Researcher: How does a small protein grip a patch where proline, valine and leucine sit among histidine, glutamate and glutamine? It has to cover greasy side chains without stranding polar groups. The target is the glucose-specific EIIA component of the PTS system from Gammaproteobacteria, and the binder is a helical miniprotein of 71 residues.

Target sequence: MTMSDKPSSQLTKLDFVAPISGEALPLTEHYEPVISHGLQGQGIMLKPLGSRLVAPCDGVVTEVAATSHQIKLQASHGVIVELTCGSSAITTHGVGFTRKINLGQRVKQGDPLIELDLINIRKQLPHLDIALLISHGVLTTKPHYGSVRVAEETVLTGIIKQK

Starting binder sequence: SRTLSVKELLGLLFEPGRKNVEKAVRLSKKYPSVKAFLRMKLYELARENGMSAEDAERVTEKAMIELAKMN

Predicted starting complex, target first:
């Protein structure tokens, strides 16, 4: 507090770990045009192989969709993070999505958010493409593609201006 | 309740960044899901600016017609 030298123009990196095991791919390959063209934020998509969807960072749950297909977190530095299976998942009416958190809950990286019944979901949806999006708070993002294990690898790095 | 004109509502839509909105408008002509996304954004802006649900819906549809004329 008594320091007079505050880094007001330094750049900070925030790392986001794989929220689910699977294949991390360019966001442009997401099934939904709103997501694939970046209209909902920058980020990365995942084709899931695992059933546990976890927090990609520390934060506070600020939105949980009624059908549990979409969650928003407020991370550090005011960054807004969204995990979504896309708007087509609304048609499941929540079947196959088991919520593990509540609105307002504080979570740590790797904490369970949603348990997915992949077999059931895939019977209902033609595509299950998961997006990790940053909708606010970053200058740019750097995706990291490939096969990933939940909570083990960084899949997205956000670049922010530290205050 | 407050009522925004179509022009005022479109002004709010373009305020954060013109290029992203122009991209969304172009894509809305190709993808119904993008058109629905734009409609939702306009409706949310109208409601956030104090319009009733009925008035927000009405002005949003008029704004969508004006956006369809762009390009």
């Amino acid at each position: 507090m008594t320091m007079s030298d505050k880094p007001s123009s330094q750049l900070t990196k925030l790392d986001f770990v794989a929220p689910i095991s699977g294949e991390a791919l360019p966001l442009t390959e997401h099934y939904e045009p709103v997501i694939s063209h970046g209209l909902q934020g920058q980020g990365i998509m995942l084709k899931p192989l695992g059933s546990r969807l976890v927090a990609p960072c520390d934060g506070v749950v600020t939105e949980v969709a009624a059908t549990s297909h979409q969650i928003k977190l407020q991370a550090s530095h005011g960054v807004i993070v969204e995990l979504t299976c896309g708007s087509s998942a609304i048609t499941t009416h929540g079947v196959g999505f088991t919520r593990k958190i509540n609105l307002g809950q504080r979570v740590k990286q790797g904490d369970p958010l949603i348990e997915l019944d992949l077999i059931n979901i895939r019977k209902q949806l033609p595509h299950l493409d998961i997006a990790l999006l940053i909708s606010h708070g970053v200058l740019t993002t750097k995706p990291h593609y490939g096969s990933v294990r939940v909570a083990e690898e960084t899949v997205l790095t956000g670049i922010i201006k530290q205050k | 309740s407050r009522t925004l004109s179509v022009k005022e509502l479109l002004g709010l839509l373009f305020e954060p960044g013109r290029k992203n909105v122009e991209k969304a408008v172009r894509l809305s002509k190709k993808y119904p899901s993008v058109k629905a996304f734009l409609r939702m954004k306009l409706y949310e802006l109208a409601r956030e600016n104090g319009m009733s649900a009925e008035d927000a819906e009405r002005v949003t549809e008029k704004a969508m017609i004006e956006l369809a004329k762009m390009n």

Modeller: Every structure and outcome here is a computed prediction, unconfirmed by experiment. Each variant is compared with the parent sequence, meaning the best design so far.

Researcher: Take binder Tyr31 to Asp, Phe37 to Tyr, Val59 to Ile and Glu61 to Lys. Tyr31, in a loop, rests on target Pro33 and His37, and Phe37, in helix 3, on target Val34 and Leu39. The other two, in helix 4, lack steady contacts. Would this variant bind more weakly or more strongly?

Modeller: Far more weakly, by prediction. Tyr37 adds a hydrogen bond to the target's Leu39 backbone, but Asp31 reaches only target Pro33. Replacing a ring with a charge beside that nonpolar residue may outweigh the new bond.

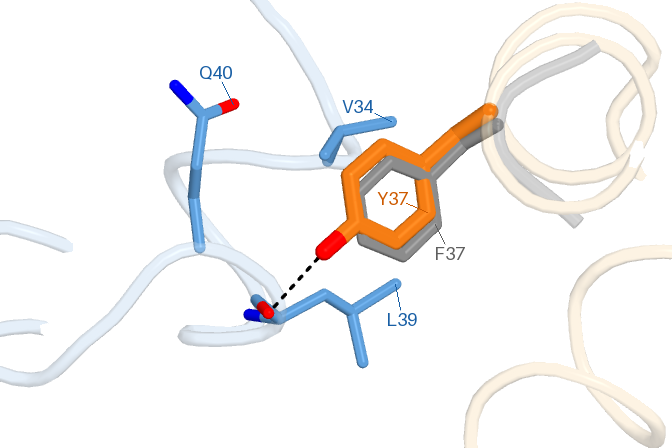
Binder Phe37 to Tyr, with the old side chain gray, the new one orange, and target Val34, Leu39 and Gln40 blue. Here and below, any dashes link polar atoms that lie close in one sampled model; the discussion ignores those that don't recur across predictions.

Researcher: Binder Lys23, in helix 2, lies against target His37 and Leu39 and hydrogen-bonds to the His37 backbone. Binder Ser33, in helix 3, grazes target Pro33 and Val34. What would you expect from Lys23 to Val, Tyr31 to Phe, Ser33 to Asp and Phe37 to Trp?

Modeller: Expect much weaker binding. Phe31 and Asp33 meet target Pro33, and Trp37 keeps the old ring's partners, but Val23 loses steady contact. Valine is probably too short, and its side chain cannot donate a hydrogen bond.

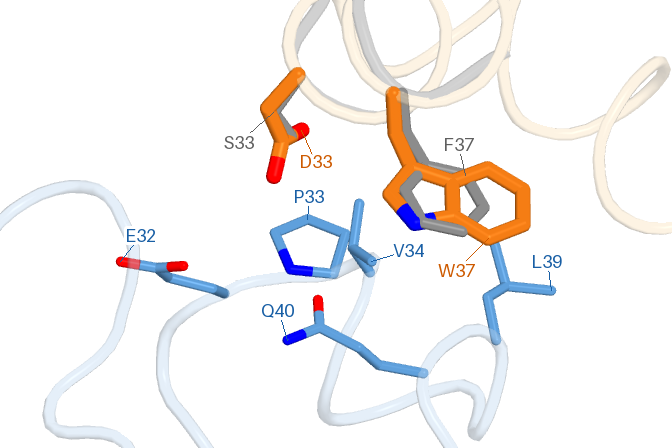
Binder Phe37 to Trp and Ser33 to Asp, with target Glu32, Pro33, Val34, Leu39 and Gln40.

Researcher: The binder's own Val34, in helix 3, nestles against target Pro33, Val34 and Leu39. Do binder Tyr31 to Met and Val34 to Met push affinity up or down?

Modeller: Sharply down, in the prediction. The binder has no reliable placement, so new contacts cannot be read. Flexible methionines may fit around target Pro33 less well than a ring and a compact branch.

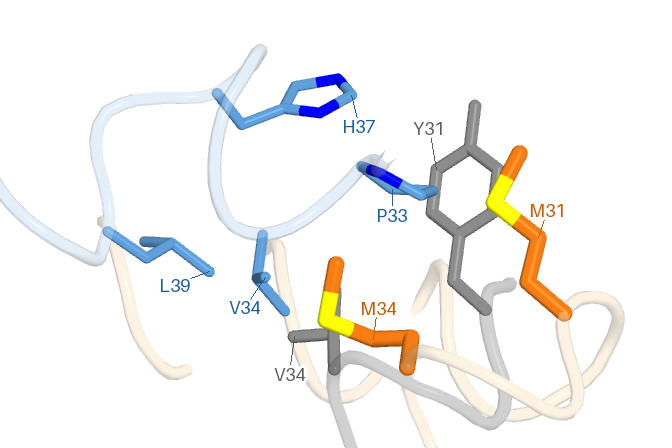
Binder Val34 to Met and Tyr31 to Met, with target Pro33, Val34, His37 and Leu39.

Researcher: Consider binder Leu12 to Arg in helix 1, Tyr43 to Ser and Asn49 to Leu in helix 3, and Thr60 to Val in helix 4. None of the originals steadily touches the target. Does this raise, lower or preserve binding?

Modeller: It greatly lowers predicted binding and leaves the docking uncertain. Contacts do not explain this, though the binder's fold might be disturbed.

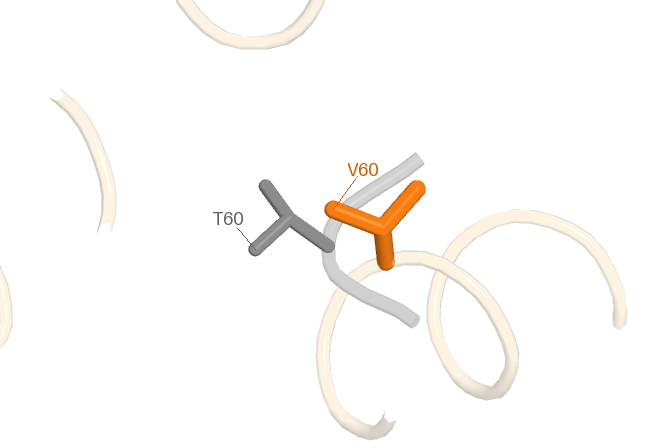
Binder Thr60 to Val, overlaid on the parent's pose, with no target residue near enough to draw.

Researcher: Gain, loss or no change from binder Lys23 to Glu and Val34 to Trp, where both originals touch target Leu39?

Modeller: A large predicted loss, with no dependable bound arrangement. Glutamate cannot donate lysine's hydrogen bond, and tryptophan may overfill valine's space.

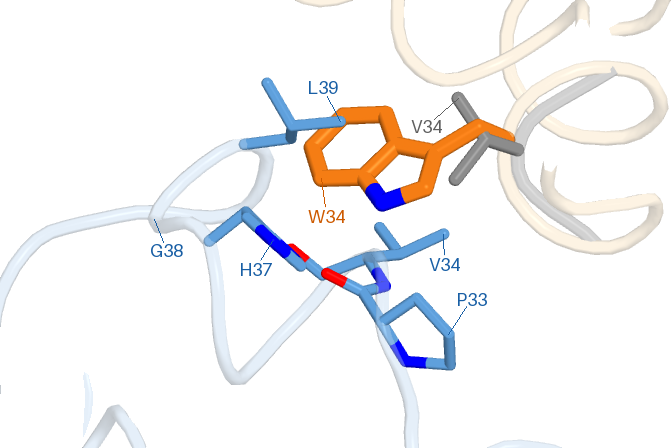
Binder Val34 to Trp, overlaid on the parent's pose, with target Pro33, Val34, His37 and Leu39.

Researcher: In binder helix 2, Asn20 brushes target Leu39, Ala24 sits against it, and Leu27 leans on target His37. Would Asn20 to Met, Ala24 to Val, Leu27 to Ile and Phe37 to Ile make binding weaker or stronger?

Modeller: Much weaker, the prediction suggests, and the binder's position is unresolved. Valine and isoleucine branch close to the backbone, which may suit these helices and their packing poorly.

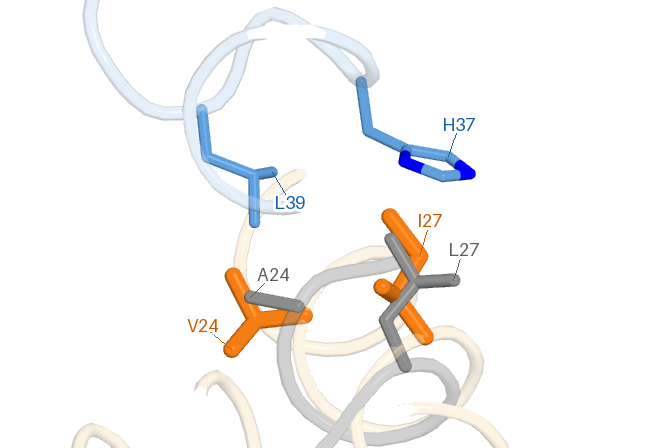
Binder Leu27 to Ile and Ala24 to Val, with target His37 and Leu39.

Researcher: What would you expect from binder Ala24 to Ile, at the contact with target Leu39, plus Tyr31 to Arg, beside target Pro33 and His37?

Modeller: Expect far weaker binding. No trustworthy pose emerges. Isoleucine may crowd a gap sized for a methyl group, while arginine brings charge to a largely nonpolar contact.

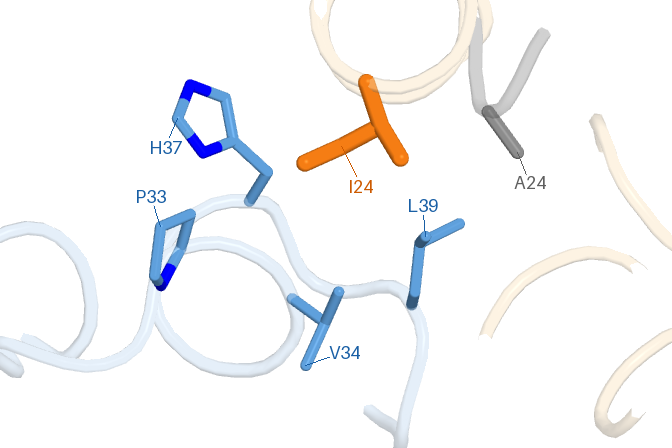
Binder Ala24 to Ile, with target Pro33, Val34, His37 and Leu39.

Researcher: Do binder Lys23 to Asn, Leu27 to Phe, Ser33 to Ile and Phe37 to Leu move affinity up or down? Together, the originals span target Pro33, Val34, His37 and Leu39.

Modeller: Far down, as modelled, and the new contacts are uncertain. Shortening two side chains while enlarging two others could spoil the match between the surfaces.

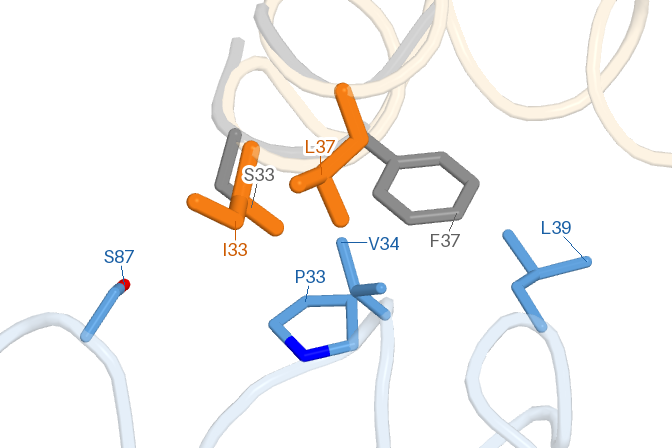
Binder Phe37 to Leu and Ser33 to Ile, overlaid on the parent's pose, with target Pro33, Val34, Leu39 and Ser87.

Researcher: Consider binder Lys23 to Gln and Tyr31 to Glu, replacing two partners of target His37. Is binding raised, lowered or preserved?

Modeller: Lowered, in the prediction, though less severely than in the preceding variants. Gln23 only skims target His37 and Leu39, without the hydrogen bond, and Glu31 touches only target Pro33. The looser hold on that histidine probably contributes.

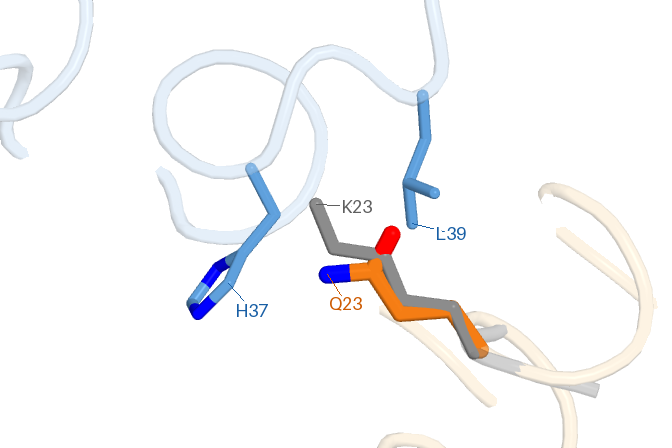
Binder Lys23 to Gln, with target His37 and Leu39.

Researcher: Gain, loss or no change from binder Lys23 to Glu with Leu27 to Phe, another pair that contacts target His37?

Modeller: A heavy computed loss. Phe27 still meets the histidine, whereas Glu23 makes no lasting contact. That points toward the missing lysine, although the two edits are not separated.

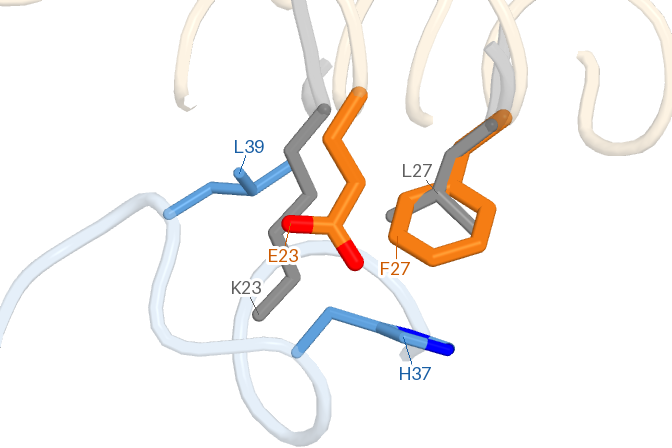
Binder Leu27 to Phe and Lys23 to Glu, with target His37 and Leu39.

Researcher: Binder Ala24 and Val34 both press on target Leu39. Would a variant with Ala24 to Trp and Val34 to Phe bind more weakly or more strongly?

Modeller: Much more weakly, by prediction, with no settled placement. Large rings in place of small side chains may hold the helices off the target.

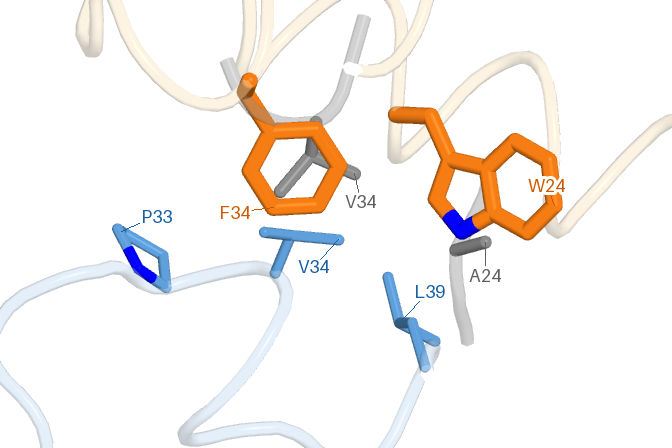
Binder Val34 to Phe and Ala24 to Trp, with target Pro33, Val34 and Leu39.

Researcher: What would you expect from binder Ala24 to Leu, Leu27 to Tyr, Tyr31 to Gln and Val34 to Phe? The originals cover target Pro33, Val34, His37 and Leu39.

Modeller: Expect a steep drop in binding. The complex is too uncertain to interpret, but three edits add bulk at the interface, so crowding is plausible.

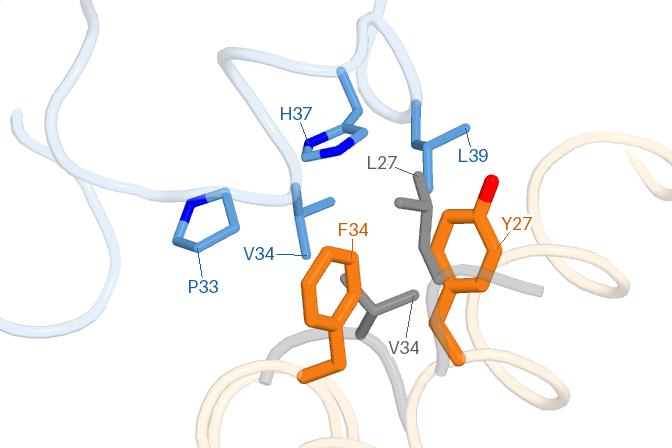
Binder Val34 to Phe and Leu27 to Tyr, with target Pro33, Val34, His37 and Leu39.

Researcher: Does affinity go up or down with binder Tyr31 to Val and Phe37 to Leu? One ring covers target Pro33 and His37, the other target Val34 and Leu39.

Modeller: Predicted affinity goes far down, and no clear docking remains. Greasiness alone seems insufficient, perhaps because the smaller side chains lack the rings' reach.

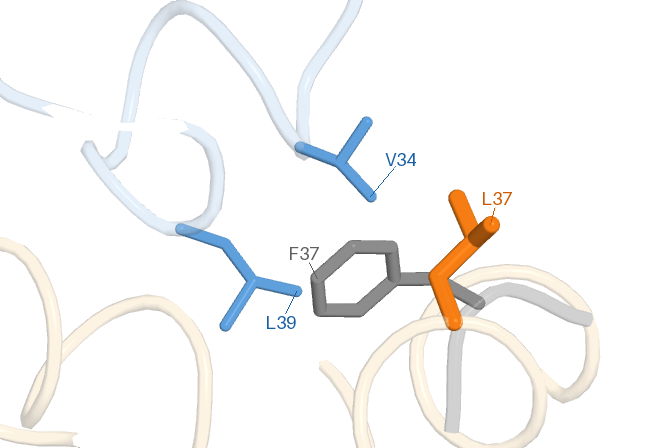
Binder Phe37 to Leu, with target Val34 and Leu39.

Researcher: Consider binder Asn20 to Ser, Lys23 to Arg, Leu27 to Phe and Tyr31 to Trp. Asn20 grazes target Leu39, and the others contact target His37. Does this raise, lower or preserve binding?

Modeller: It lowers modelled binding greatly, leaving no reliable geometry. Each edit keeps its broad chemical class, so size and shape probably matter too.

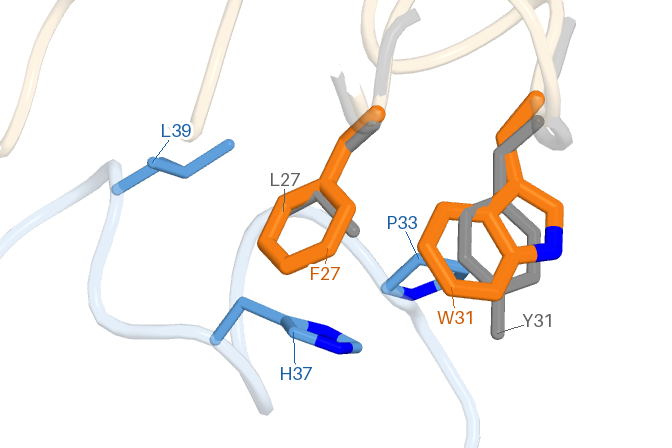
Binder Tyr31 to Trp and Leu27 to Phe, with target Pro33, His37 and Leu39.

Researcher: Gain, loss or no change from binder Leu13 to Phe and Pro16 to Lys? Both sit in helix 1, without steady target contact.

Modeller: A predicted gain, and both edits enter the parent sequence. Neither new residue steadily touches the target, so their contacts offer no explanation. Replacing proline, which lacks a backbone amide hydrogen, may steady the helix, or phenylalanine may improve internal packing.

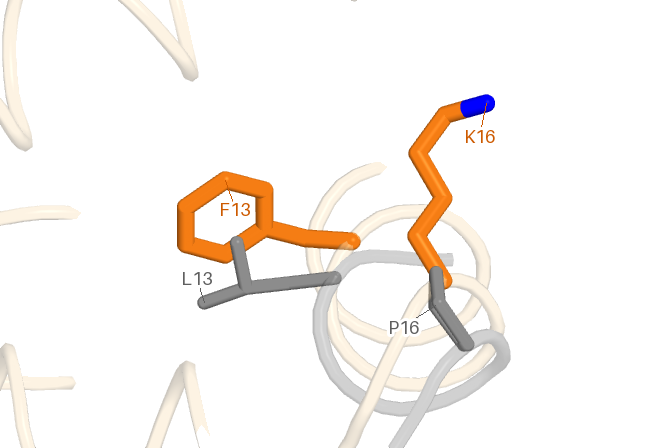
Binder Leu13 to Phe and Pro16 to Lys, with no target residue near enough to draw.

Researcher: In this parent sequence, Asn20 brushes target Leu39, Phe37 contacts target Val34, Leu39 and Gln40, and Val59 and Glu61 have no steady target partner. Would Asn20 to Leu, Phe37 to Tyr, Val59 to Ile and Glu61 to Arg make binding weaker or stronger?

Modeller: Stronger, by prediction, and all four are carried forward. Leu20 settles against target Leu39, while Tyr37 keeps the ring's contacts and hydrogen-bonds to the Leu39 backbone. Both plausibly help, but neither is isolated. Tyr37 and Ile59 also appear in the much poorer variant containing Asp31, so the accompanying residues matter.

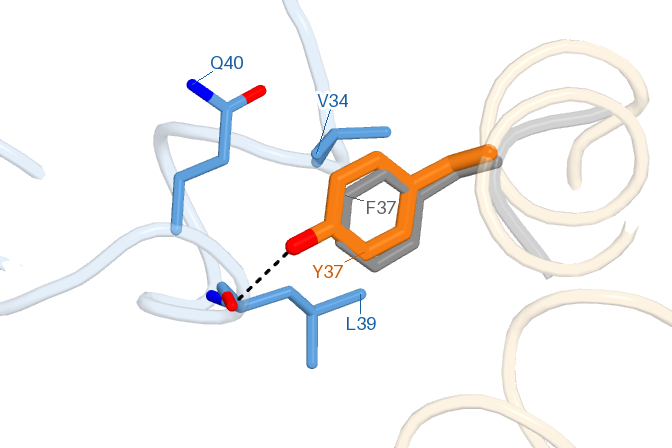
Binder Phe37 to Tyr, with target Val34, Leu39 and Gln40.

Researcher: Binder Ser33 now hydrogen-bonds to target Glu32, and Lys23 still holds target His37 and Leu39. What would you expect from Lys23 to Tyr and Ser33 to Phe?

Modeller: Expect much weaker binding. Tyr23 keeps the backbone bond and the Leu39 contact but stops packing against target His37. Phe33 trades the Glu32 bond for contact with target Pro33, Val34 and His37. The binder shifts: its Leu20 reaches target Gly41, but its Ala24, Leu27 and Tyr31 lose target Leu39, His37 and Pro33, respectively. The new rings seem to displace more useful packing than they add.

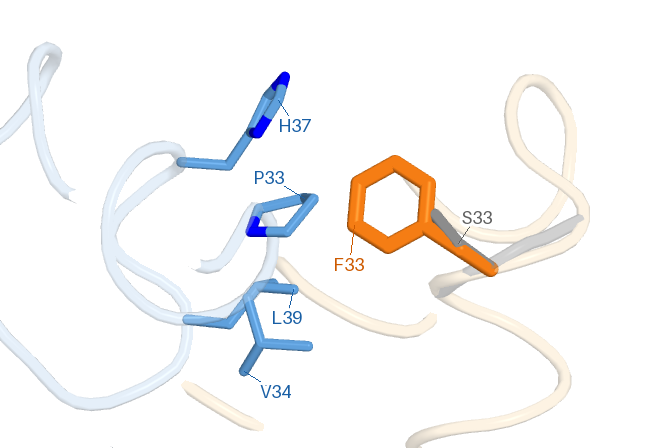
Binder Ser33 to Phe, with the parent overlaid on the new pose, beside target Pro33, Val34, His37 and Leu39.

Researcher: Which design comes out best overall?

Modeller: The one carrying Leu13 to Phe, Pro16 to Lys, Asn20 to Leu, Phe37 to Tyr, Val59 to Ile and Glu61 to Arg. It is predicted to bind far better than the start, with a confidently modelled interface.

Final binder sequence: SRTLSVKELLGLFFEKGRKLVEKAVRLSKKYPSVKAYLRMKLYELARENGMSAEDAERITRKAMIELAKMN

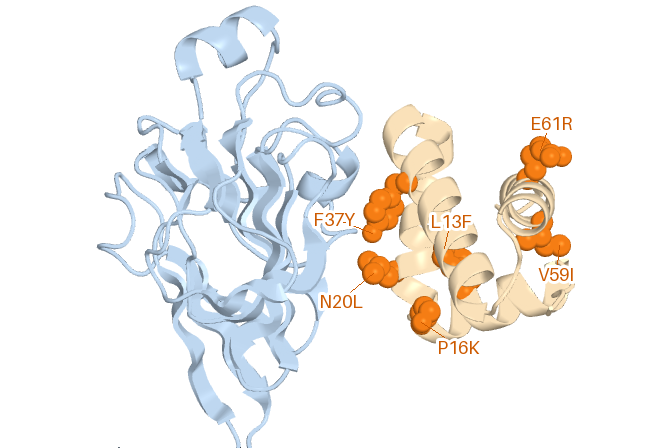
The final complex, with the target pale blue, the binder pale orange, and side chains that differ from the start as orange spheres.

Researcher: What does this target want from a binder?

Modeller: The predictions favor a snug nonpolar surround for target Leu39, built from binder Leu20, Ala24, Leu27, Val34, Tyr37 and the carbon chain of Lys23. Binder Val34 and Tyr37 also cover target Val34, while binder Tyr31 and Val34 cover target Pro33. Hydrogen bonds complete the fit, from binder Lys23 and Tyr37 to the target backbone at His37 and Leu39, and from binder Ser33 to target Glu32.

On the binder, that suggests lysine at 23, small nonpolar side chains at 24 and 34, leucines at 20 and 27, tyrosines at 31 and 37, and a small hydrogen-bond donor at 33. Helix 1 deserves attention too, despite its edited residues making no steady contact. The predictions disfavor variants that add bulk at 24, 27, 33 or 34, replace Lys23 or Tyr31, or remove the ring at 37. Because the edits all come in groups, each single-position preference remains an inference.